Researcher: How does a nanobody grip a site made largely of β-strands, where aromatic and aliphatic side chains lie among charged ones? It has to cover the greasy parts while finding partners for charges and exposed backbone. The target here is a DUF2188 domain-containing protein from Devosia, possibly just one domain of it.

The target sequence is: MKTCWFIVIESMGSWWVDCEGKAYGPFEDRDEAQSQARRIAMTYGDGGRRSEVFAPTDQGSHRLIWKGPLPTTSEP

The starting nanobody, numbered sequentially rather than by an antibody scheme, is: QVKLEESGGGLVQAGGSLRLSCAASGRPLSTLDLGWFRQTPGKERELVAAIAAEDGDTHYADSVKGRFTISRDNAKSTVYLQMNSLKPEDTAVYYCAALDREVDTLYWGPGTQVTVSS

Computed backbone of the complex, before any changes:
Amino acid sequence: MKTCWFIVIESMGSWWVDCEGKAYGPFEDRDEAQSQARRIAMTYGDGGRRSEVFAPTDQGSHRLIWKGPLPTTSEP
Amino acid sequence: QVKLEESGGGLVQAGGSLRLSCAASGRPLSTLDLGWFRQTPGKERELVAAIAAEDGDTHYADSVKGRFTISRDNAKSTVYLQMNSLKPEDTAVYYCAALDREVDTLYWGPGTQVTVSS
């Protein structure tokens, strides 16, 4: 997998971000969760993979809303 | 549009094995990034495993590494999750997910229940 998926999710009246099975939250609203997903994804240190943030659509799917920087070749 | 439907869930004893299937339609499976997520009541949905369309590279959540294997059969338009050494903590609704890069959209199946008893 060349990307890390950050998934913005509403569950039980709260908002969360999942990244590879780790949950970040809870957040009070969607805008806060999306902002925090981008902030965490920007600093995510999984070498060789680019972060992508997905947010819910009105159709029950998720849409890509942000792509992080391309990975560098200088990982240890 | 991608439509997904999971099957193969059920009740299994701890230490046992189960294979989930997810049938995909609407797009050739070979063009989709695919994943399995799971959700327990009162918690958010979390990634379990993913497989890339481009090179077939896989990724697993730390909690399932060495026990679960994602795979796909493009000719049958089906993605699989082989679950071995099951634990009660693996009890959840398992969701198939497919990312269609042509529209940058991640689609979900309706989910299948897996229950692991001791």

Modeller: Every structure and binding outcome here is computed, not measured. At the start, binder D33, F37, L99 and L106 gather around target W5. In CDR3, binder D104 and L106 pair their backbones with target L64 and H62, and binder R101 forms a salt bridge with target E52. The framework adds more: binder E44 lies against target W16 and A23, L47 against target E20, and W108 against target S61 and H62. Each new design is compared with the working design, the best so far.

Researcher: What comes of A52S/T105I, in CDR2 and CDR3?

Modeller: Predicted binding is essentially unchanged, so the starting sequence remains the working design. Serine, like alanine, only grazes target M1. Isoleucine trades threonine's hydrogen bond to target R63 for packing on the same arginine, whose long chain may accommodate either kind of partner.

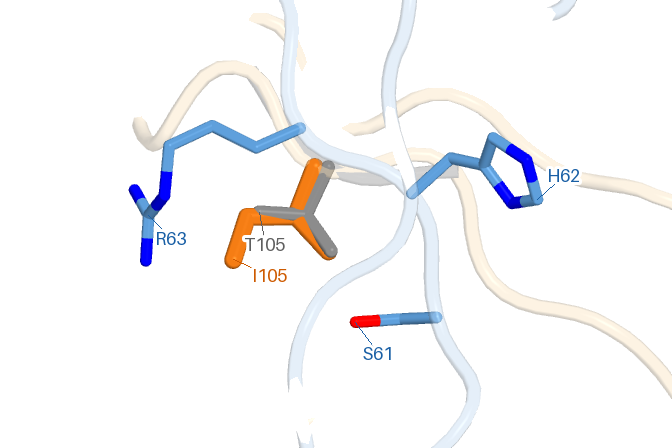
T105I is shown near target S61, H62 and R63, with the old side chain gray, the new one orange and target residues blue. Dashes in these pictures mark polar contacts in a single prediction; only those that persist from model to model count as bonds in the text.

Researcher: And L29F/A52G, in CDR1 and CDR2?

Modeller: That is a predicted gain, and both replacements enter the working design. Neither leucine nor phenylalanine at 29 keeps in contact with the target, and glycine gives up alanine's faint touch on target M1. The contacts don't explain the gain, and neither replacement can be credited alone.

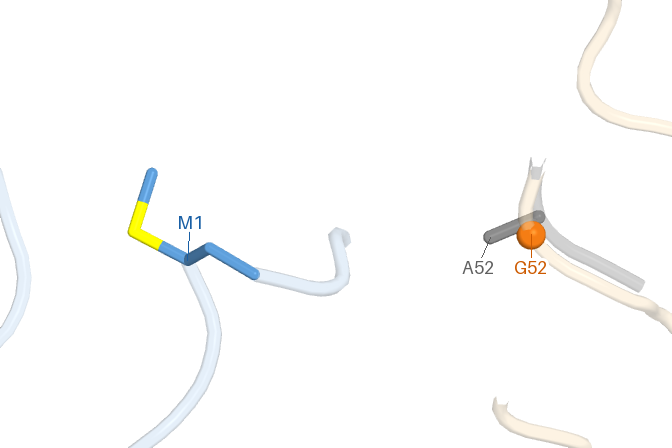
A52G is shown beside target M1.

Researcher: What about D57N, in CDR2?

Modeller: It makes no appreciable difference to predicted binding and is not kept. Aspartate brushes target K2, whereas with asparagine the main chain hydrogen-bonds to that of target M1. Apparently that bond alone is not enough to help.

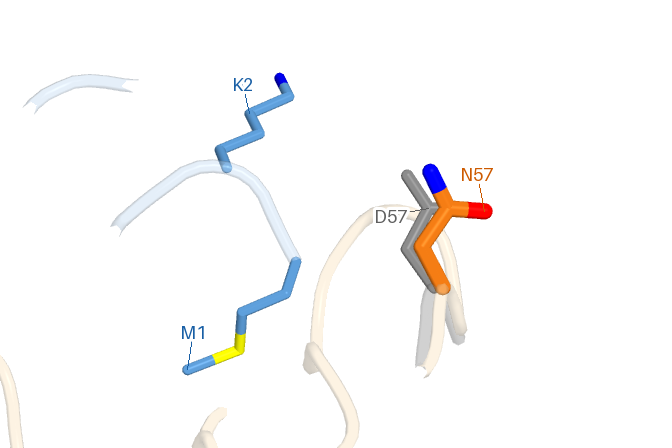
D57N is shown with target M1 and K2.

Researcher: How does L99R fare, in CDR3?

Modeller: It is predicted to impair binding, so leucine stays. Arginine still packs on target W5 and F54 and forms a salt bridge with target E52, but binder R101 loses its own bridge to that glutamate. The new charge also sits near target K67. The design probably just exchanges salt bridges while bringing like charges together.

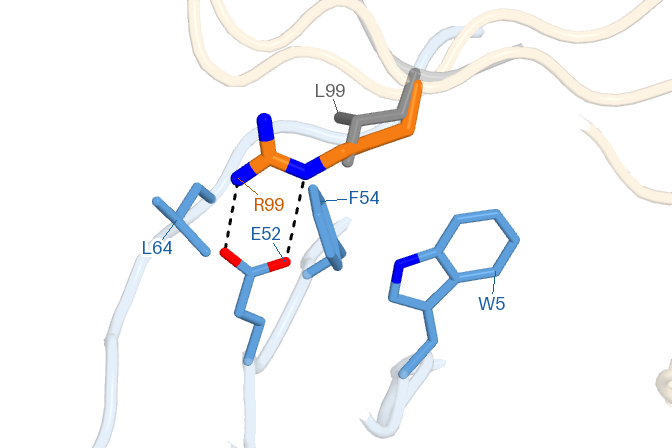
L99R is shown among target W5, E52, F54 and L64.

Researcher: What happens with E54D/D57P/T58N, all in CDR2?

Modeller: A predicted gain results, and all three join the working design. Where glutamate has no lasting contact, the shorter binder D54 packs on target M1 and K2 and hydrogen-bonds to their backbone. Binder P57 and G56 make main-chain bonds to target M1, while position 58 stays off the target. Proline may stiffen the loop in a shape that suits the target's N-terminus, though the replacements' shares can't be separated.

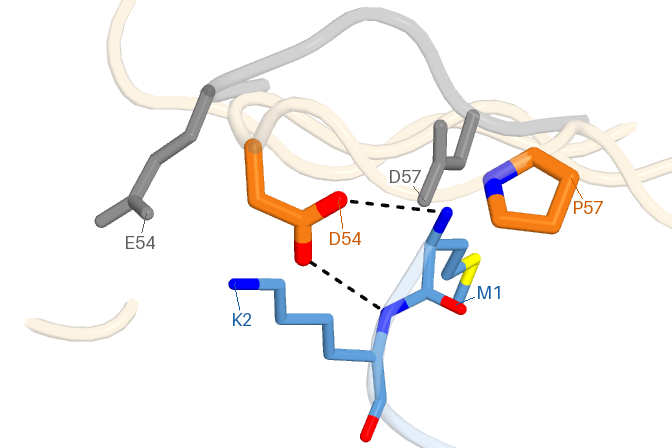
E54D and D57P are shown with target M1 and K2.

Researcher: How about N58I/D104N, in CDR2 and CDR3?

Modeller: The pair brings a predicted loss and is dropped. Position 58 still has no steady contact, and binder N104 keeps aspartate's backbone bond and packing with target L64. The differences lie elsewhere: binder P57 gains packing on target K2, but binder A50 and D54 let go of target M1. An indirect shift of CDR2 may be responsible.

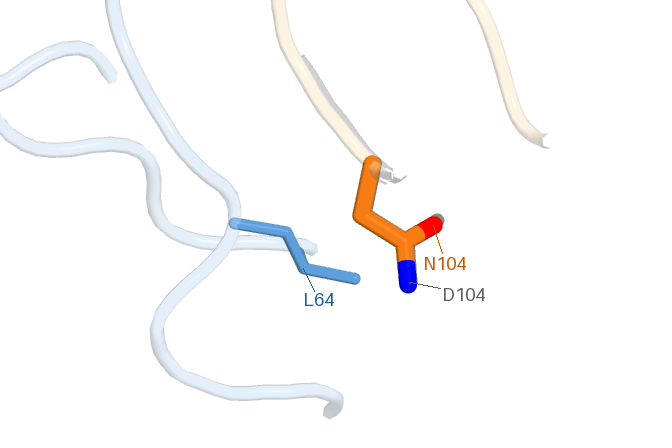
D104N is shown beside target L64.

Researcher: What of G56I in CDR2 with V103E/L106W in CDR3?

Modeller: G56I/V103E/L106W is predicted to impair binding severely and is set aside. Isoleucine loses glycine's backbone bond to target M1, and glutamate loses valine's light touch on target R63. Tryptophan keeps the backbone bond to target H62 and packs on target W5 and F54, but binder D33 and F37 come off W5, and F37 off target I7. The big ring may wedge the surfaces apart, although it isn't tested alone.

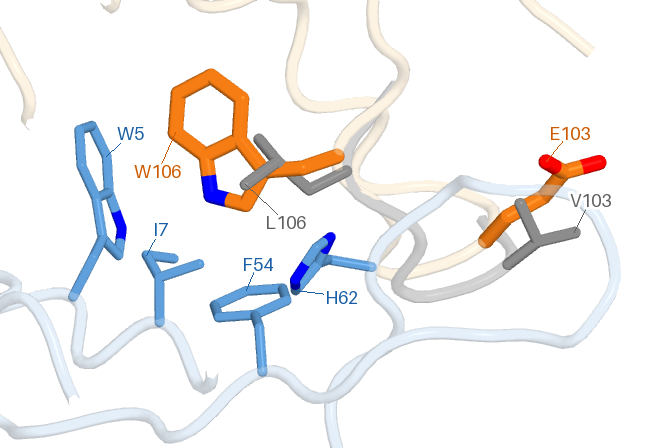
L106W and V103E are shown with target W5, I7, F54 and H62.

Researcher: And G35Y, in CDR1?

Modeller: The predicted loss is large, and glycine stays. Binder G35 lies just within reach of target W5, and with tyrosine there is no reliable placement of the nanobody. My inference is that the absent side chain leaves room for the target's tryptophan.

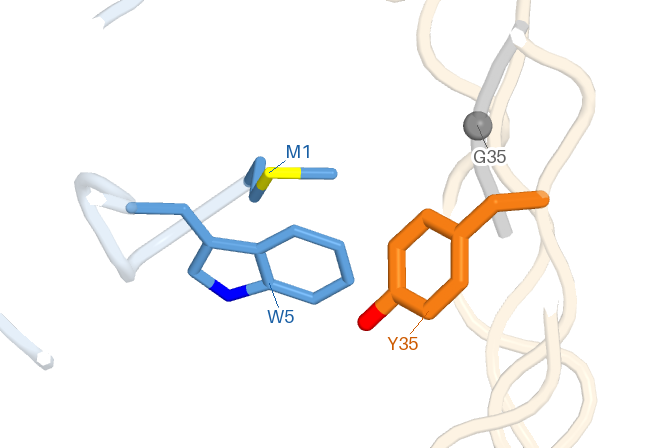
G35Y is shown near target M1 and W5.

Researcher: What does L106T do, in CDR3?

Modeller: It sharply impairs predicted binding and is not adopted. Leucine packs on target W5 and H62 while bonding to the histidine's backbone. The threonine design has no dependable binding geometry, so its contacts are unknown. A short, polar side chain probably can't fill leucine's place.

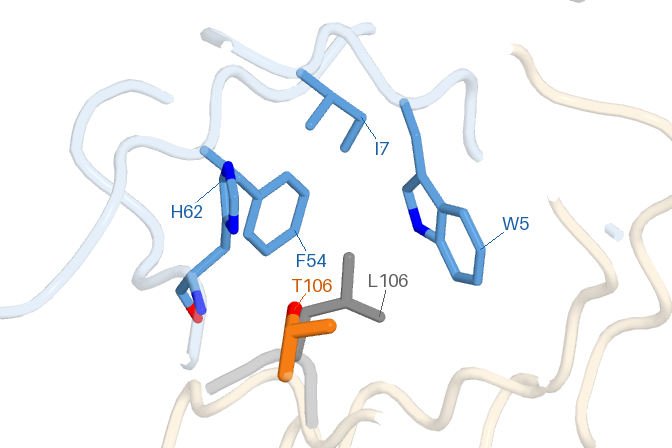
L106T, laid onto the earlier design's pose, is shown with target W5, I7, F54 and H62.

Researcher: What about H59N, in CDR2?

Modeller: This is predicted to improve binding, and N59 goes into the working design. Histidine, which begins against target E20, by now packs on target R49. Asparagine hydrogen-bonds to that arginine and to the backbone of target T3, and packs on target M1. Binder D33 gains packing on M1 and binder A50 on target W5, though binder D54 loses its bond to M1. A compact amide, able to both donate and accept hydrogen bonds, seems to allow a closer fit.

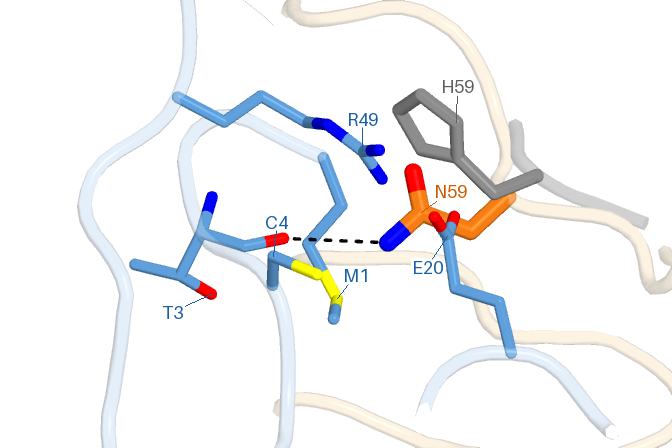
H59N is shown among target M1, T3, C4, E20 and R49.

Researcher: How does G52Y turn out, in CDR2?

Modeller: It gives a large predicted loss, so glycine remains. Glycine scarcely meets target M1, while tyrosine packs on target K2 and bonds to the backbone of target T3. Binder N59 picks up target K2 and E20, but binder D33 and A50 lose M1, and binder D54 loses its bond to K2. The ring appears to win contacts by displacing the N-terminus.

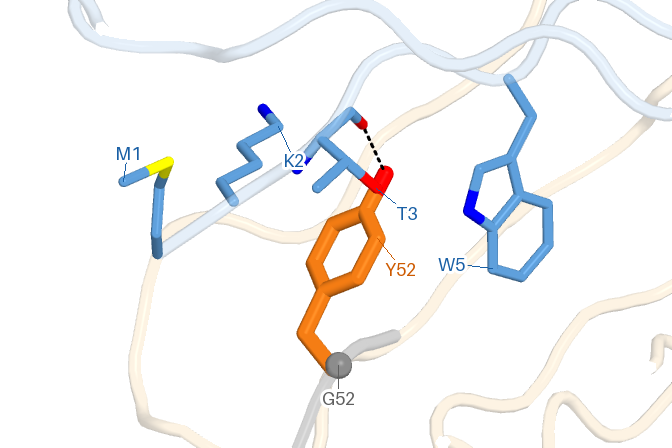
G52Y is shown with target M1, K2, T3 and W5.

Researcher: And D33V/D54S/D104E, one in each CDR?

Modeller: Predicted binding falls steeply, and none is retained. Valine keeps target W5 but loses M1, and serine gives up aspartate's hold on target M1 and K2. Binder A50 leaves W5, and binder N59 trades target T3 for E20. Glutamate at 104 keeps target L64 and forms a salt bridge with target K67, but also approaches the like charge of target E52. The loosened N-terminus plausibly outweighs the new bridge.

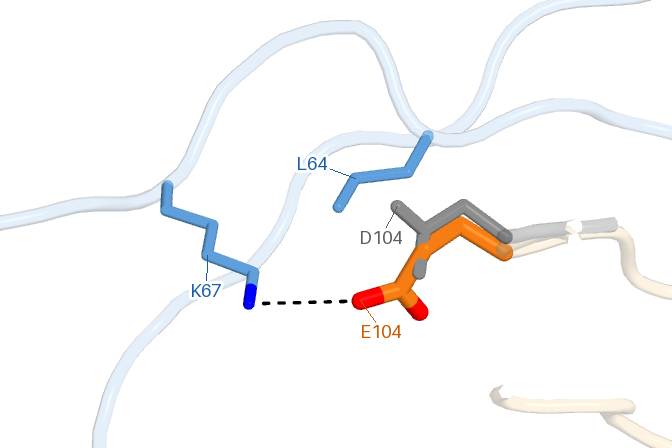
D104E is shown with target L64 and K67.

Researcher: What is the result of D33G/L34N, in CDR1?

Modeller: Together they cause a heavy predicted loss and are discarded. Aspartate packs on target M1 and W5, but glycine merely skims W5, as position 34 does before and after. Binder A50 also loses W5. Thinner packing may be the cause, or leucine 34 may be needed to support the nanobody's own fold.

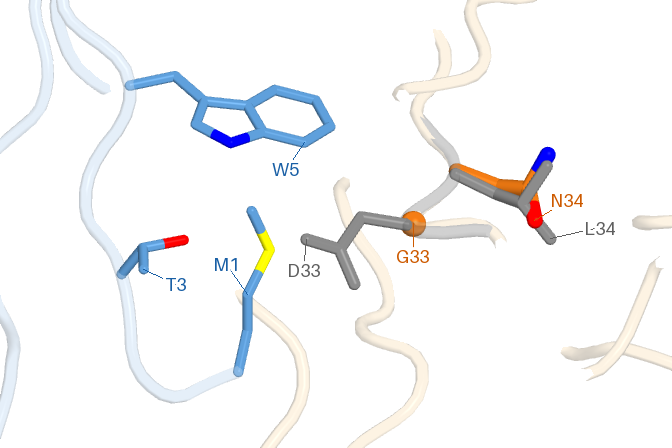
D33G and L34N are shown with target M1, T3 and W5.

Researcher: How about G56F/P57Y/D104Y, in CDR2 and CDR3?

Modeller: These are predicted to impair binding, so the working design stands. Phenylalanine loses glycine's backbone bond to target M1. Binder Y57 keeps its own bond and packs on M1, and binder N59 gains a bond there too, but binder D54 loses its M1 packing and its bond to target K2. Binder A50 leaves target W5, while Y104 holds target L64 as before. The rings seem to rearrange CDR2 unprofitably.

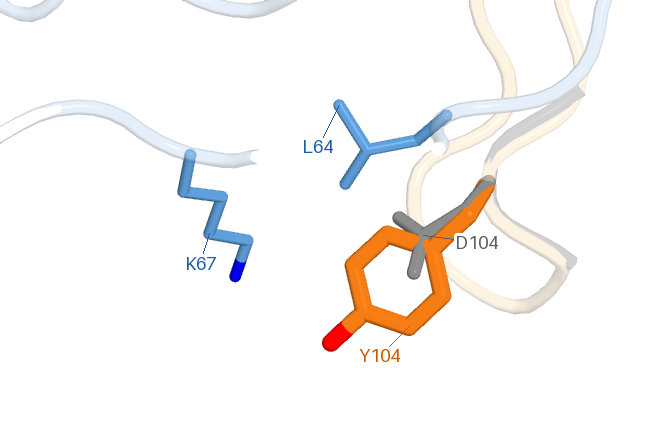
D104Y is shown with target L64 and K67.

Researcher: And D54W/D104W, in the same loops?

Modeller: That design suffers a large predicted loss and goes no further. Binder W104 keeps target L64 and adds packing on target K67, but binder W54 has none of aspartate's contacts with target M1 and K2. Although binder P57 gains packing on M1, binder D33 and G56 lose that residue, and binder N59 loses target T3. The pattern points to position 54 without proving it.

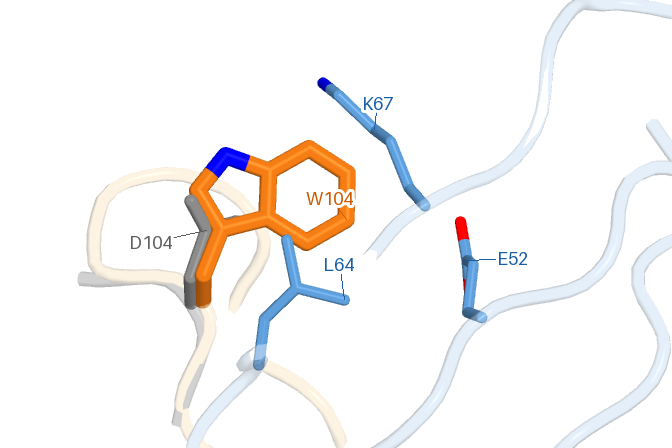
D104W is shown with target E52, L64 and K67.

Researcher: What happens with L106R, in CDR3?

Modeller: Arginine is predicted to impair binding greatly, and leucine is kept. No convincing complex emerges to compare with leucine's packing on target W5 and H62. Burying a long, charged side chain there is likely costly. Together with threonine and tryptophan, this suggests that both size and hydrophobicity matter.

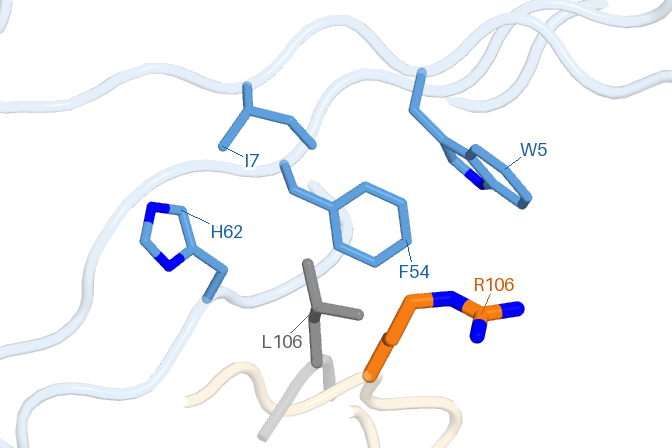
L106R is shown with target W5, I7, F54 and H62.

Researcher: What about G52D/P57D/N59H, in CDR2?

Modeller: The outcome is a predicted loss, and the working design is unaltered. Binder D52 packs on target M1 and K2 and bonds to K2's backbone, while binder D54 loses its M1 packing and K2 bond. Binder D57 keeps the backbone bond to M1. Histidine turns to target E20, forfeiting asparagine's contacts with target M1, T3 and R49, and binder A50 leaves target W5. Undoing H59N probably explains at least part of this.

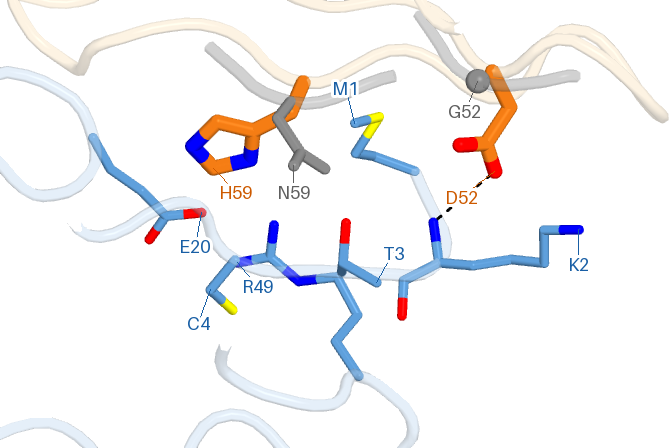
N59H and G52D are shown with target M1, K2, T3, C4, E20 and R49.

Researcher: How does D55I/G56L/L106Y do, across CDR2 and CDR3?

Modeller: It shows a severe predicted loss and is not carried forward. The replacements affect binder D55's salt bridge with target K2, G56's backbone bond to target M1 and L106's packing on target W5 and H62. With the binding arrangement now uncertain, none can be singled out.

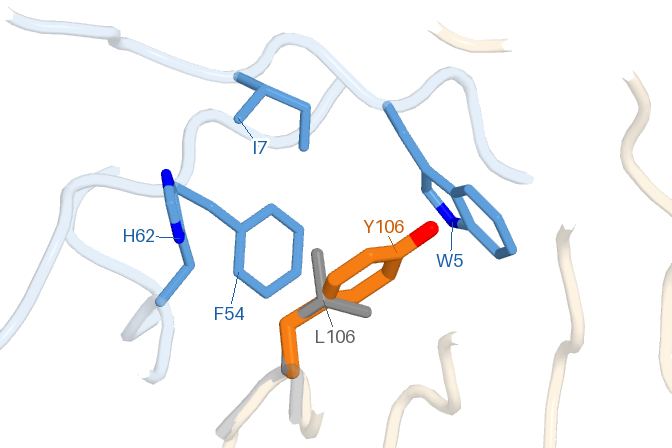
L106Y is shown with target W5, I7, F54 and H62.

Researcher: And R101K, in CDR3?

Modeller: Predicted binding stays about level, and arginine is retained. Lysine makes no steady contact, losing the salt bridge with target E52 but also escaping the like charge of target K67. Binder L106 gains packing on target F54, while binder A50 loses target W5. These effects may cancel.

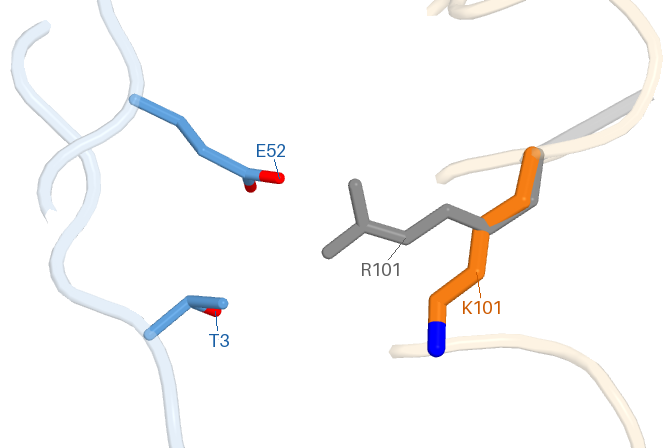
R101K is shown with target T3 and E52.

Researcher: Which design comes out best overall?

Modeller: The one carrying L29F/A52G/E54D/D57P/T58N/H59N, with a large predicted gain over the start and a confidently modelled interface.

Its sequence is: QVKLEESGGGLVQAGGSLRLSCAASGRPFSTLDLGWFRQTPGKERELVAAIGADDGPNNYADSVKGRFTISRDNAKSTVYLQMNSLKPEDTAVYYCAALDREVDTLYWGPGTQVTVSS

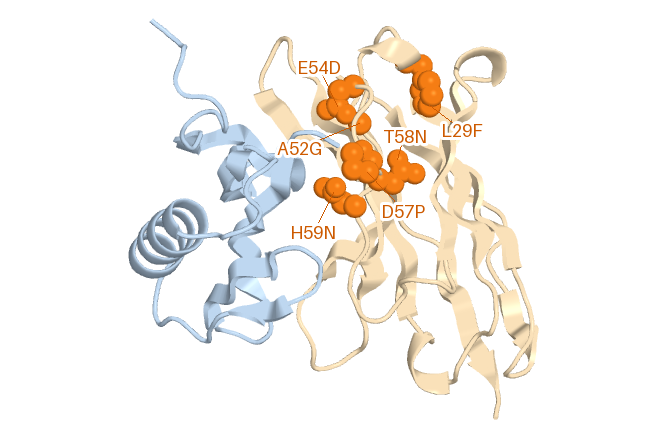
The whole final complex is shown with the target pale blue, the binder pale orange and side chains that differ from the start as orange spheres.

Researcher: So what does this target want from a binder?

Modeller: The predictions favor close packing around target W5, supplied by binder D33, F37, A50, L99 and L106. They prefer leucine at 99 and especially at 106, and glycine over a bulky ring at 35. CDR3 pairs its backbone with target H62 and L64, a pairing that survives varied side chains at 104, although none of those designs gives a predicted gain. The framework contacts of binder F37, K43, E44, L47 and W108 persist but are untested.

At the target's N-terminus, the predictions favor a compact, polar CDR2: a small residue at 52, aspartates at 54 and 55 facing target K2, G56 and P57 bonding through their backbone to target M1, and asparagine at 59 linking target T3 and R49. Only that asparagine's benefit is isolated. Binder positions 101 and 105 appear more forgiving. What the predictions disfavor is bulk in CDR2, a polar or charged residue at 106, and new contacts that come at the expense of existing ones.